Engineer: The target is a cupin domain-containing protein from Acetobacteraceae.

Its sequence is: MDDVMIRSAASRSTKAAPASSFTGTVLQDSMATPQAPSRTSATLVTFTPGARTNWHTHKTRQVLVATQGTGMVQVKDKPPQVLRAGDVAVVPPGLVHWHGALAGHLFAHISFVETDGPDNTTWMQPVDEADYQAVAVLPKG

The starting design, a 71-residue minibinder, is: SEEEKERAQFKSELKALKKQFDEEKEEWGSHQFYQLEKVIKYLLSELKKQKDKDEDLIKKAEEFLAEVEAQ

The predicted pose of the binder on its target:
């Protein structure tokens, strides 16, 4: 094939993210999967209000491109940072972090990771509700 | 029950989504409406699977979906 392939938004399948690794309602649309020699994995992830990942790490960097709403990323033992549509977060490999919707907000981002296989991510414990509410609110308070 | 907790969670999510839609829709493009539509459809599907359905919540979510689809 010597032309561009278009994968329309309507043609992409949507799956609910597993409750073992996410809290709340989270939907995942696969956008690109690794196909050698390419290592690109791209997933559109939509978080309903209050929804978020567990704490986790990746073996490669994770790039989060916010596409809708307002969310948050927090590296363990560091202050949380707000992501708004258009913002990009780059999480270095090995850093324990979580990301998800700001309380009361829908949030969507594209997640890019470079991977040669299925086990790029190490999933850890959920972000419990008290810890989430302590950080996942608007900055002024 | 677990179903009651799920309904309460979804009701809270739908309320927040409606508020955000009302506040932000004038700045949204088709992709934002489409993503919200997908979320509401997922929540409706899950509510309709419950053994003890909350018909009022389902009807409100269907009305919200219709509103979003009209954009």
């Amino acid at each position: 094939m010597d032309d561009v392939m278009i994968r329309s938004a309507a043609s992409r399948s949507t799956k609910a993210a597993p409750a073992s690794s996410f809290t709340g309602t989270v939907l995942q649309d696969s956008m690109a999967t690794p196909q050698a020699p390419s290592r690109t994995s791209a997933t559109l992830v939509t978080f309903t209000p209050g929804a978020r990942t567990n704490w986790h790490t990746h073996k490669t960097r994770q790039v989060l491109v916010a596409t809708q709403g307002t969310g948050m990323v927090q590296v363990k033992d560091k202050p949380p940072q707000v992501l708004r549509a258009g913002d990009v977060a780059v999480v270095p490999p090995g850093l324990v972090h979580w990301h998800g919707a700001l309380a009361g907000h829908l949030f969507a981002h594209i997640s890019f990771v470079e991977t040669d296989g299925p086990d790029n991510t190490t999933w850890m414990q959920p972000v419990d509700e008290a810890d989430y509410q302590a950080v996942a609110v608007l900055p002024k308070g | 029950s677990e179903e009651e907790k799920e309904r309460a969670q979804f009701k809270s999510e739908l309320k927040a989504l409606k508020k955000q839609f009302d506040e932000e829709k004038e700045e949204w493009g088709s992709h934002q409406f489409y993503q919200l539509e997908k979320v509401i459809k997922y929540l409706l599907s899950e509510l309709k699977k419950q053994k003890d359905k909350d018909e009022d919540l389902i009807k409100k979510a269907e009305e919200f979906l219709a509103e979003v689809e009209a954009q």

Where does it sit?

Analyst: It lies across target strands bearing L27, D29, T46 and Q68, and loops bearing T25, T48, P49 and L106. The binder's first helix meets the loops, and its second runs over the strands. Every structure and every effect of a replacement here comes from computation, not measurement. Each trial is compared with the parent sequence, the best design so far, and only an improvement is carried forward.

Engineer: The first trial is H31T with Q32S, in the second helix. H31 grazes target T67 and Q68, while Q32 rests against Q68 and hydrogen-bonds to it through its own backbone. Does the pair weaken or strengthen predicted binding?

Analyst: Neither; it's steady. S32 keeps the backbone bond, which probably needs no particular side chain, and T31 stays peripheral.

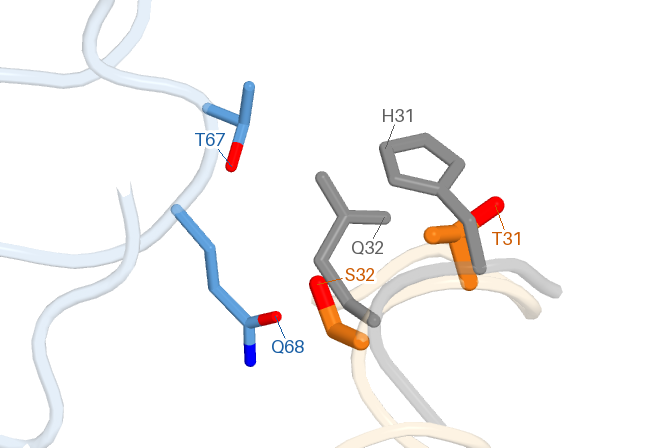
H31T and Q32S near target T67 and Q68, with old side chains gray, new ones orange and target residues blue. In every panel, a dashed line is a polar contact in that particular model; the description keeps to bonds found in a majority of the models.

Engineer: Next come Q20E and Y34R. Q20, in the first helix, lies against target L106 and bonds to its backbone; Y34, in the second, does likewise with target A9. Is this a tighter or looser predicted binder?

Analyst: Tighter, and both replacements enter the parent sequence. E20 keeps the backbone bond and adds packing and a hydrogen bond with target H105, while R34 has no lasting contact. A carboxylate plausibly suits that histidine, though either replacement could be responsible.

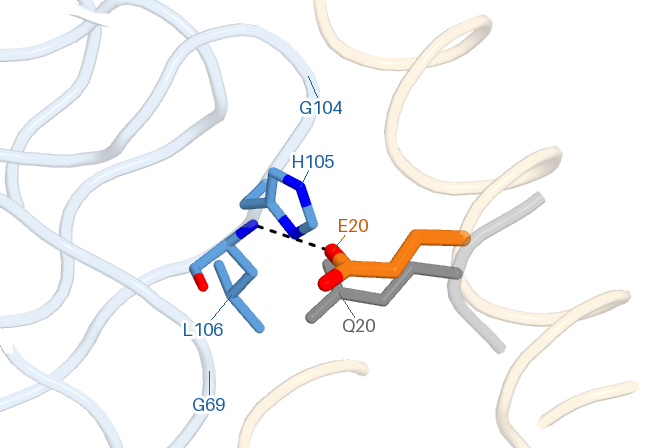
Q20E beside target G104, H105 and L106.

Engineer: E20 engages target H105 and L106, and second-helix L43 touches target T25. With E20L and L43F, is the binder expected to hold on any differently?

Analyst: Yes, it loses much of its predicted hold. Both new residues touch the same partners, but leucine cannot make the glutamate's hydrogen bonds, a likely cost.

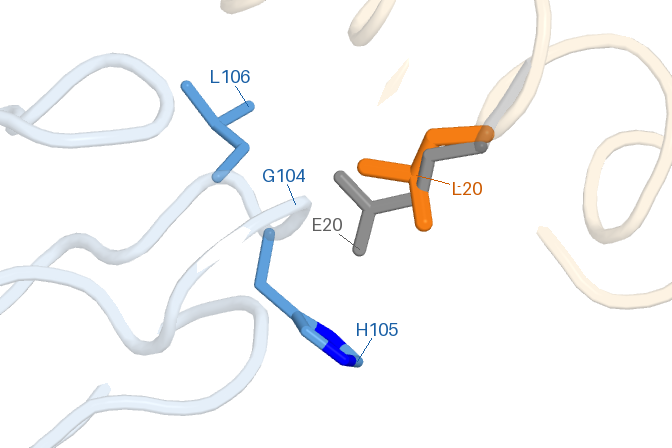
E20L beside target G104, H105 and L106.

Engineer: Take E13Q with H31N. First-helix E13 hydrogen-bonds to target T25 and T48, and H31 skims target Q68. Is predicted binding worse than the parent sequence's?

Analyst: Yes, it is worse. Q13 keeps a bond to T48 but trades T25 for target P49, while N31 remains marginal. Losing the T25 bonds may contribute.

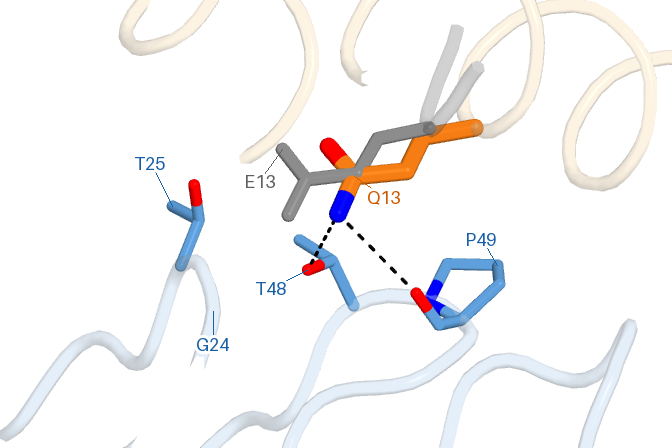
E13Q among target T25, T48 and P49.

Engineer: Q32 contacts target Q68, and second-helix V39 lightly brushes target L27, T46, T48 and L106. Do Q32A and V39W weaken or strengthen modelled binding?

Analyst: They weaken it greatly, and no reliable placement of the binder emerges. Tryptophan may be too bulky for the valine's space, but there are no contacts to confirm that.

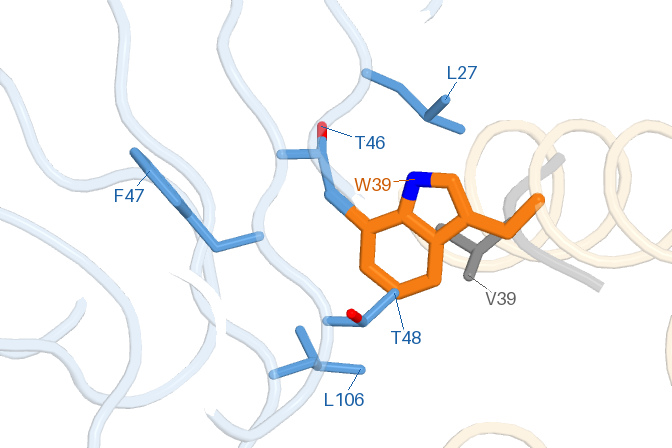
V39W with target L27, T46, T48 and L106.

Engineer: E20D and V39K alter the partner of target H105 and that same valine near target L27. Is the prediction tighter or looser?

Analyst: Far looser, again without a trustworthy pose. Aspartate has less reach, and lysine could bury a charge beside leucines; either might be the cause.

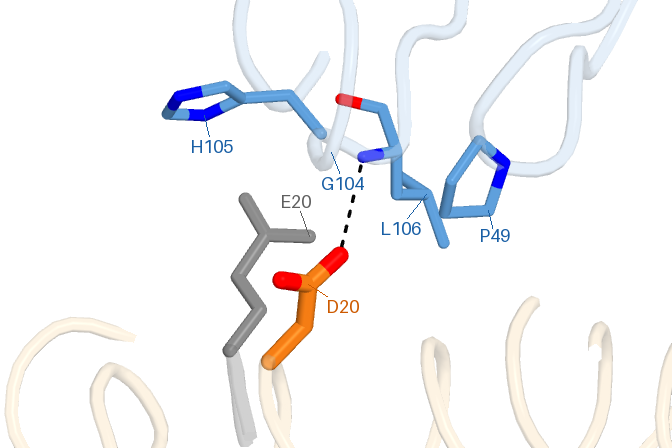
E20D with target P49, H105 and L106.

Engineer: H31Y and Q32Y replace the two residues beside target Q68. Does the predicted hold change?

Analyst: Yes, it drops sharply. Y32 lies against Q68 and bonds to the backbone of target G69, but binder Q35 loses its bond to target T46. Two large rings may nudge the helix out of position.

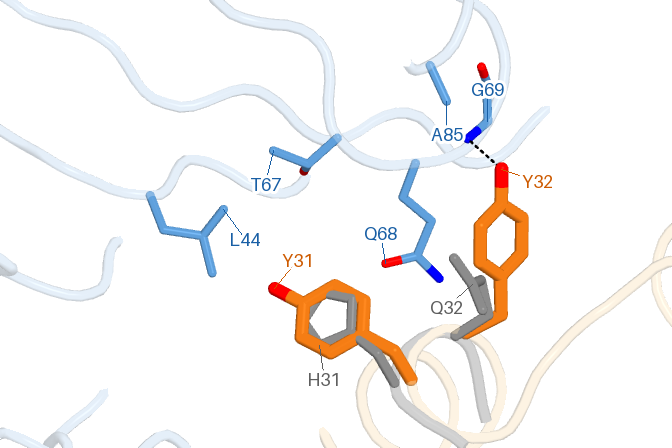
H31Y and Q32Y near target L44, Q68 and G69.

Engineer: Now A16I with E20S. Binder A16 sits against target P49, and E20 bonds to target H105 and L106. Is this variant predicted to bind worse?

Analyst: Yes. I16 adds contact with target G104, but S20 only grazes that glycine. Serine seems too short to reach the glutamate's partners.

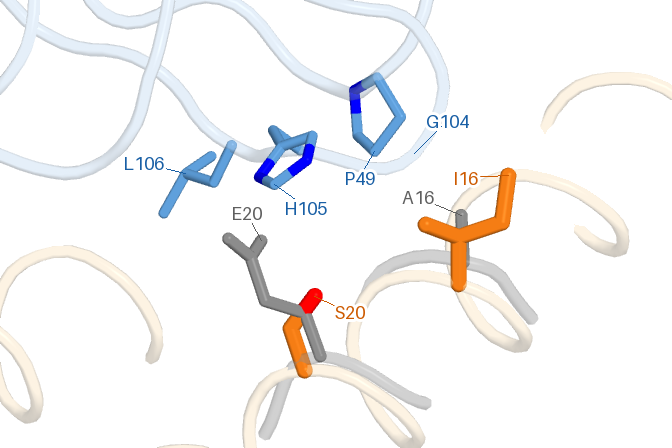
A16I and E20S near target P49, G104, H105 and L106.

Engineer: First-helix F10 skims target T25, while E13 bonds to target T25 and T48. Do F10L and E13D weaken or strengthen computed binding?

Analyst: They weaken it. L10 makes no stable contact, D13 scarcely reaches target T48 and P49, and binder L43 leaves T25. The shorter acid may cover this patch less well.

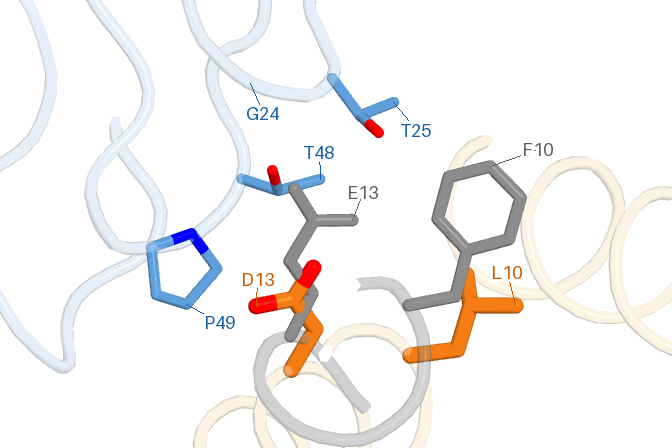
F10L and E13D near target T25, T48 and P49.

Engineer: H31Q and Q32S return to the pair facing target Q68. Is the expected binding tighter or looser?

Analyst: Neither; predicted affinity matches the parent sequence. Q31 brushes Q68, and S32 preserves both the packing and the backbone bond, so a small residue apparently suffices.

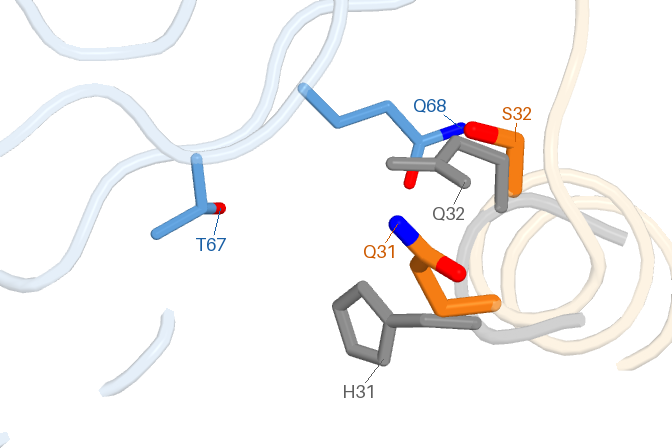
H31Q and Q32S beside target T67 and Q68.

Engineer: Second-helix K38 forms a salt bridge with target D29 and a hydrogen bond with target T14, and V39 lies near target L27. Do K38W and V39S change the modelled hold?

Analyst: Yes, it falls steeply, leaving no dependable pose. Losing the charge pair is a plausible cause, as is giving up the nonpolar valine.

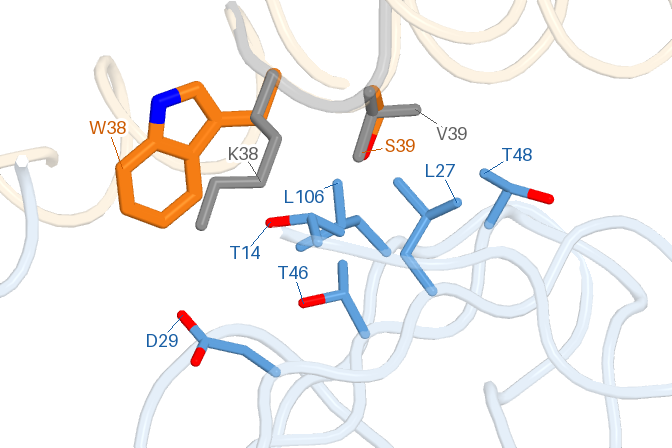
K38W and V39S with target T14, L27, D29 and T46.

Engineer: Consider Q35Y and Y42L, both in the second helix. Q35 bonds to target T46, and Y42 covers target A16, T25 and L27. Is the predicted binding worse?

Analyst: Yes, much worse. Y35 leans on target L44 without the T46 bond, and L42 retains only L27. Both a polar link and a ring's broad coverage disappear, and either could matter.

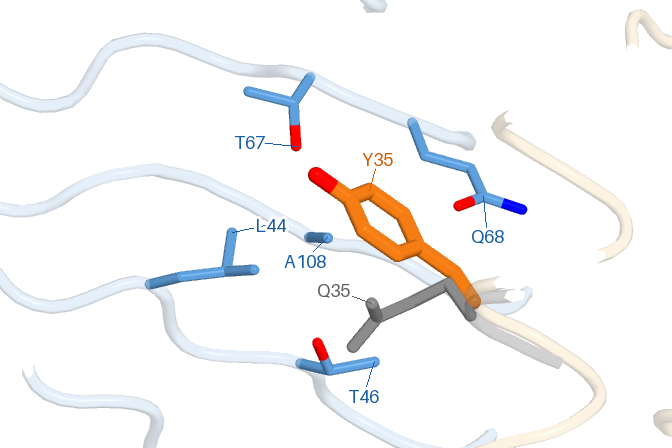
Q35Y among target L44, T46 and Q68.

Engineer: First-helix L17 nestles against target P49 and L106, and K38 engages target T14 and D29. Do L17I and K38L weaken or strengthen predicted binding?

Analyst: They weaken it severely. I17 loses L106, and L38 only brushes the lysine's partners. An uncharged side chain cannot pair with D29, which likely explains part of the loss.

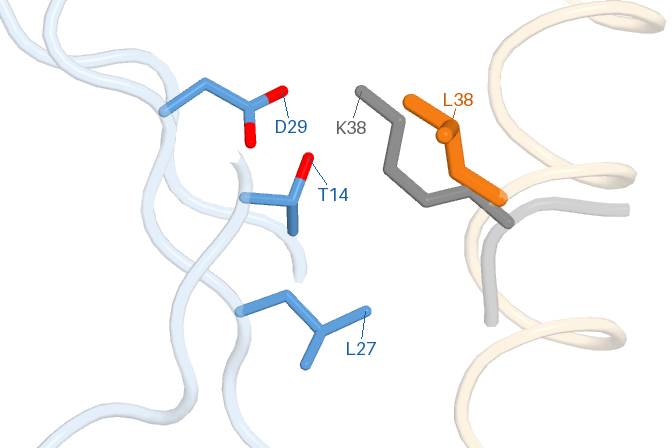
K38L beside target T14, L27 and D29.

Engineer: Q32T and Y42F change a partner of target Q68 and the ring over target A16, T25 and L27. Is the modelled binder tighter or looser?

Analyst: Neither; it's about level. F42 keeps those contacts, suggesting the ring matters more than the hydroxyl. T32 gives up the backbone bond to Q68, so even that appears dispensable.

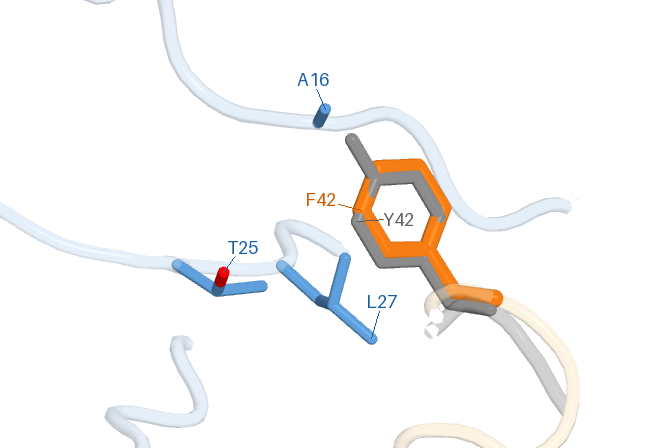
Y42F over target A16, T25 and L27.

Engineer: E13 bonds to target T25 and T48, and L17 touches target P49 and L106. With E13I and L17V, is the predicted grip any different?

Analyst: Not really. V17 keeps both partners, and I13 rests on T48 without hydrogen bonds. Those bonds therefore seem optional, perhaps because nonpolar packing can stand in for them.

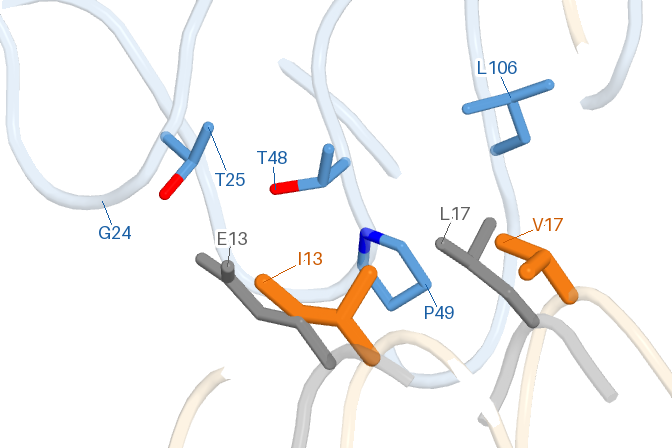
E13I and L17V near target T25, T48, P49 and L106.

Engineer: E13D and L43I replace that same glutamate and the leucine against target T25. Is binding computed to be worse?

Analyst: Yes, it is. D13 does bond to target T25 and T48 here, but I43 loses steady contact and binder E20 loses its bond to target H105. The contacts don't single out a cause.

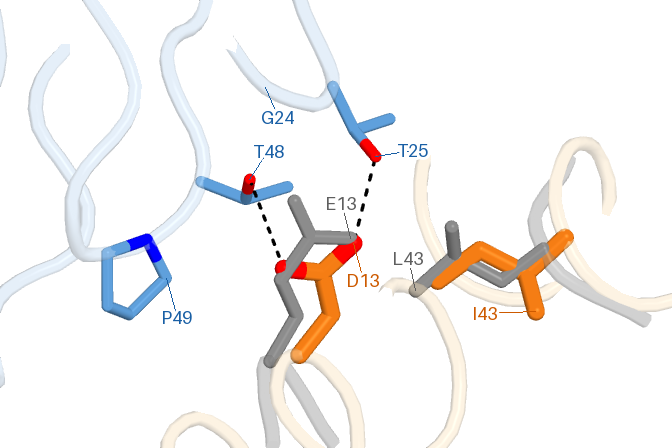
E13D and L43I near target T25, T48 and P49.

Engineer: V39 only skims target L27, T46, T48 and L106, while L43 meets target T25. Do V39M and L43H weaken or strengthen expected binding?

Analyst: Neither; it holds steady. M39 settles against T25, L27, T46 and T48, and H43 keeps T25. Flexible methionine seems to fit, though binder E20 loses its bond to target H105, possibly offsetting any gain.

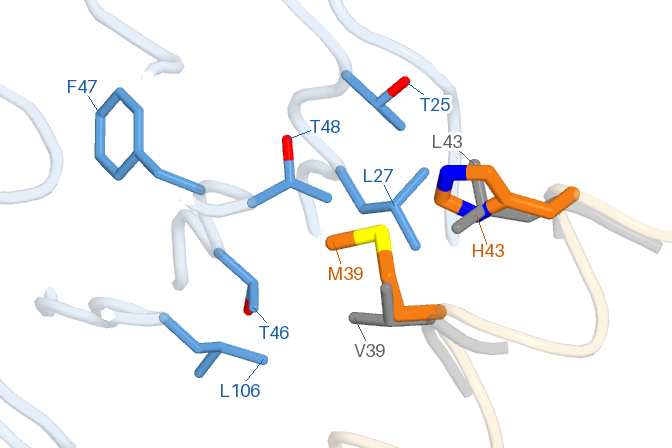
V39M and L43H with target T25, L27, T46 and T48.

Engineer: Now Q32E with Q35N. Q32 contacts target Q68, and Q35 bonds to target T46. Is this predicted to be tighter or looser?

Analyst: Tighter, and both join the parent sequence. E32 keeps the glutamine's contacts, while N35 bonds to both T46 and Q68. The shorter amide may fit better between them, although the new charge could also help.

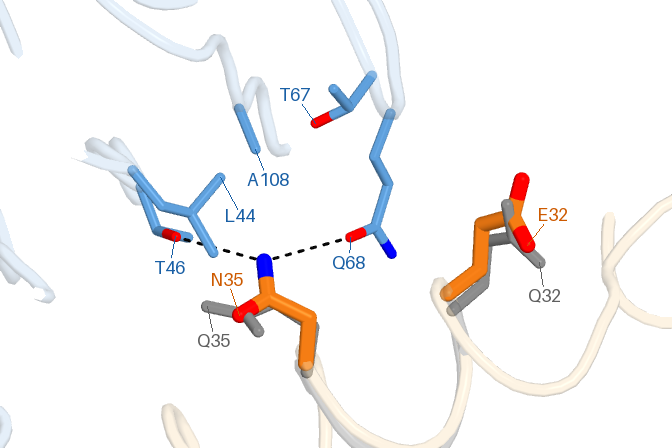
Q32E and Q35N among target L44, T46, T67 and Q68.

Engineer: W28, in a binder loop, grazes target Q68, and K38 pairs with target D29. Do W28T and K38V change the computed hold?

Analyst: Yes, it loses a great deal. T28 has no steady contact, V38 touches target T14 without the salt bridge, and binder N35 loses its bond to target T46. The missing positive charge is again a likely contributor.

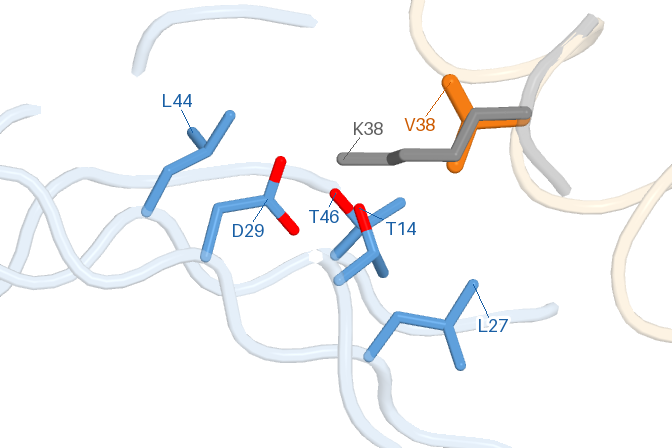
K38V near target T14, L27 and D29.

Engineer: Which design is best overall?

Analyst: The one carrying Q20E, Q32E, Y34R and Q35N. It is predicted to bind far better than the start, with a confidently modelled interface.

Its sequence is: SEEEKERAQFKSELKALKKEFDEEKEEWGSHEFRNLEKVIKYLLSELKKQKDKDEDLIKKAEEFLAEVEAQ

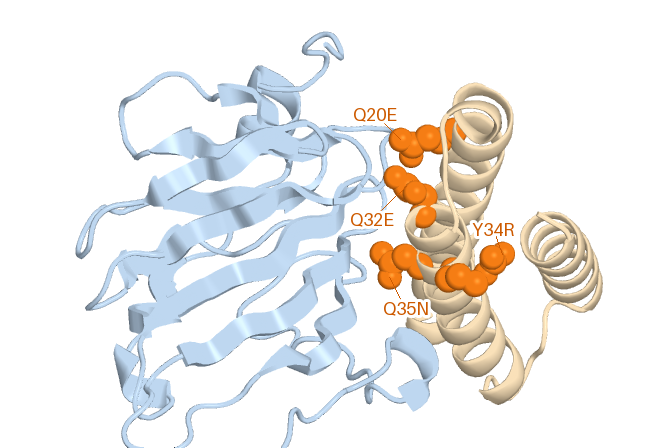
The final complex, with the target pale blue, the binder pale orange and side chains that differ from the start as orange spheres.

Engineer: What does this target want from a binder?

Analyst: Replacements come in pairs throughout, so individual roles are inferred. The predictions favor polar anchors around a nonpolar middle. The anchors are glutamate at binder position 20 for target H105 and the L106 backbone, asparagine at 35 for target T46 and Q68, and lysine at 38 for target D29. Every trial that removes E20 or K38 fares worse.

Between them, the predictions favor an aromatic ring at binder position 42 over target A16, T25 and L27, valine or methionine at 39, and leucine or valine at 17 against target P49 and L106. Binder position 13 accepts glutamate or isoleucine against target T48, while 31 and 32 tolerate several modest polar side chains.

They argue against aspartate or glutamine at 13, paired tyrosines at 31 and 32, tyrosine at 35 together with leucine at 42, and tryptophan, lysine or serine at 39.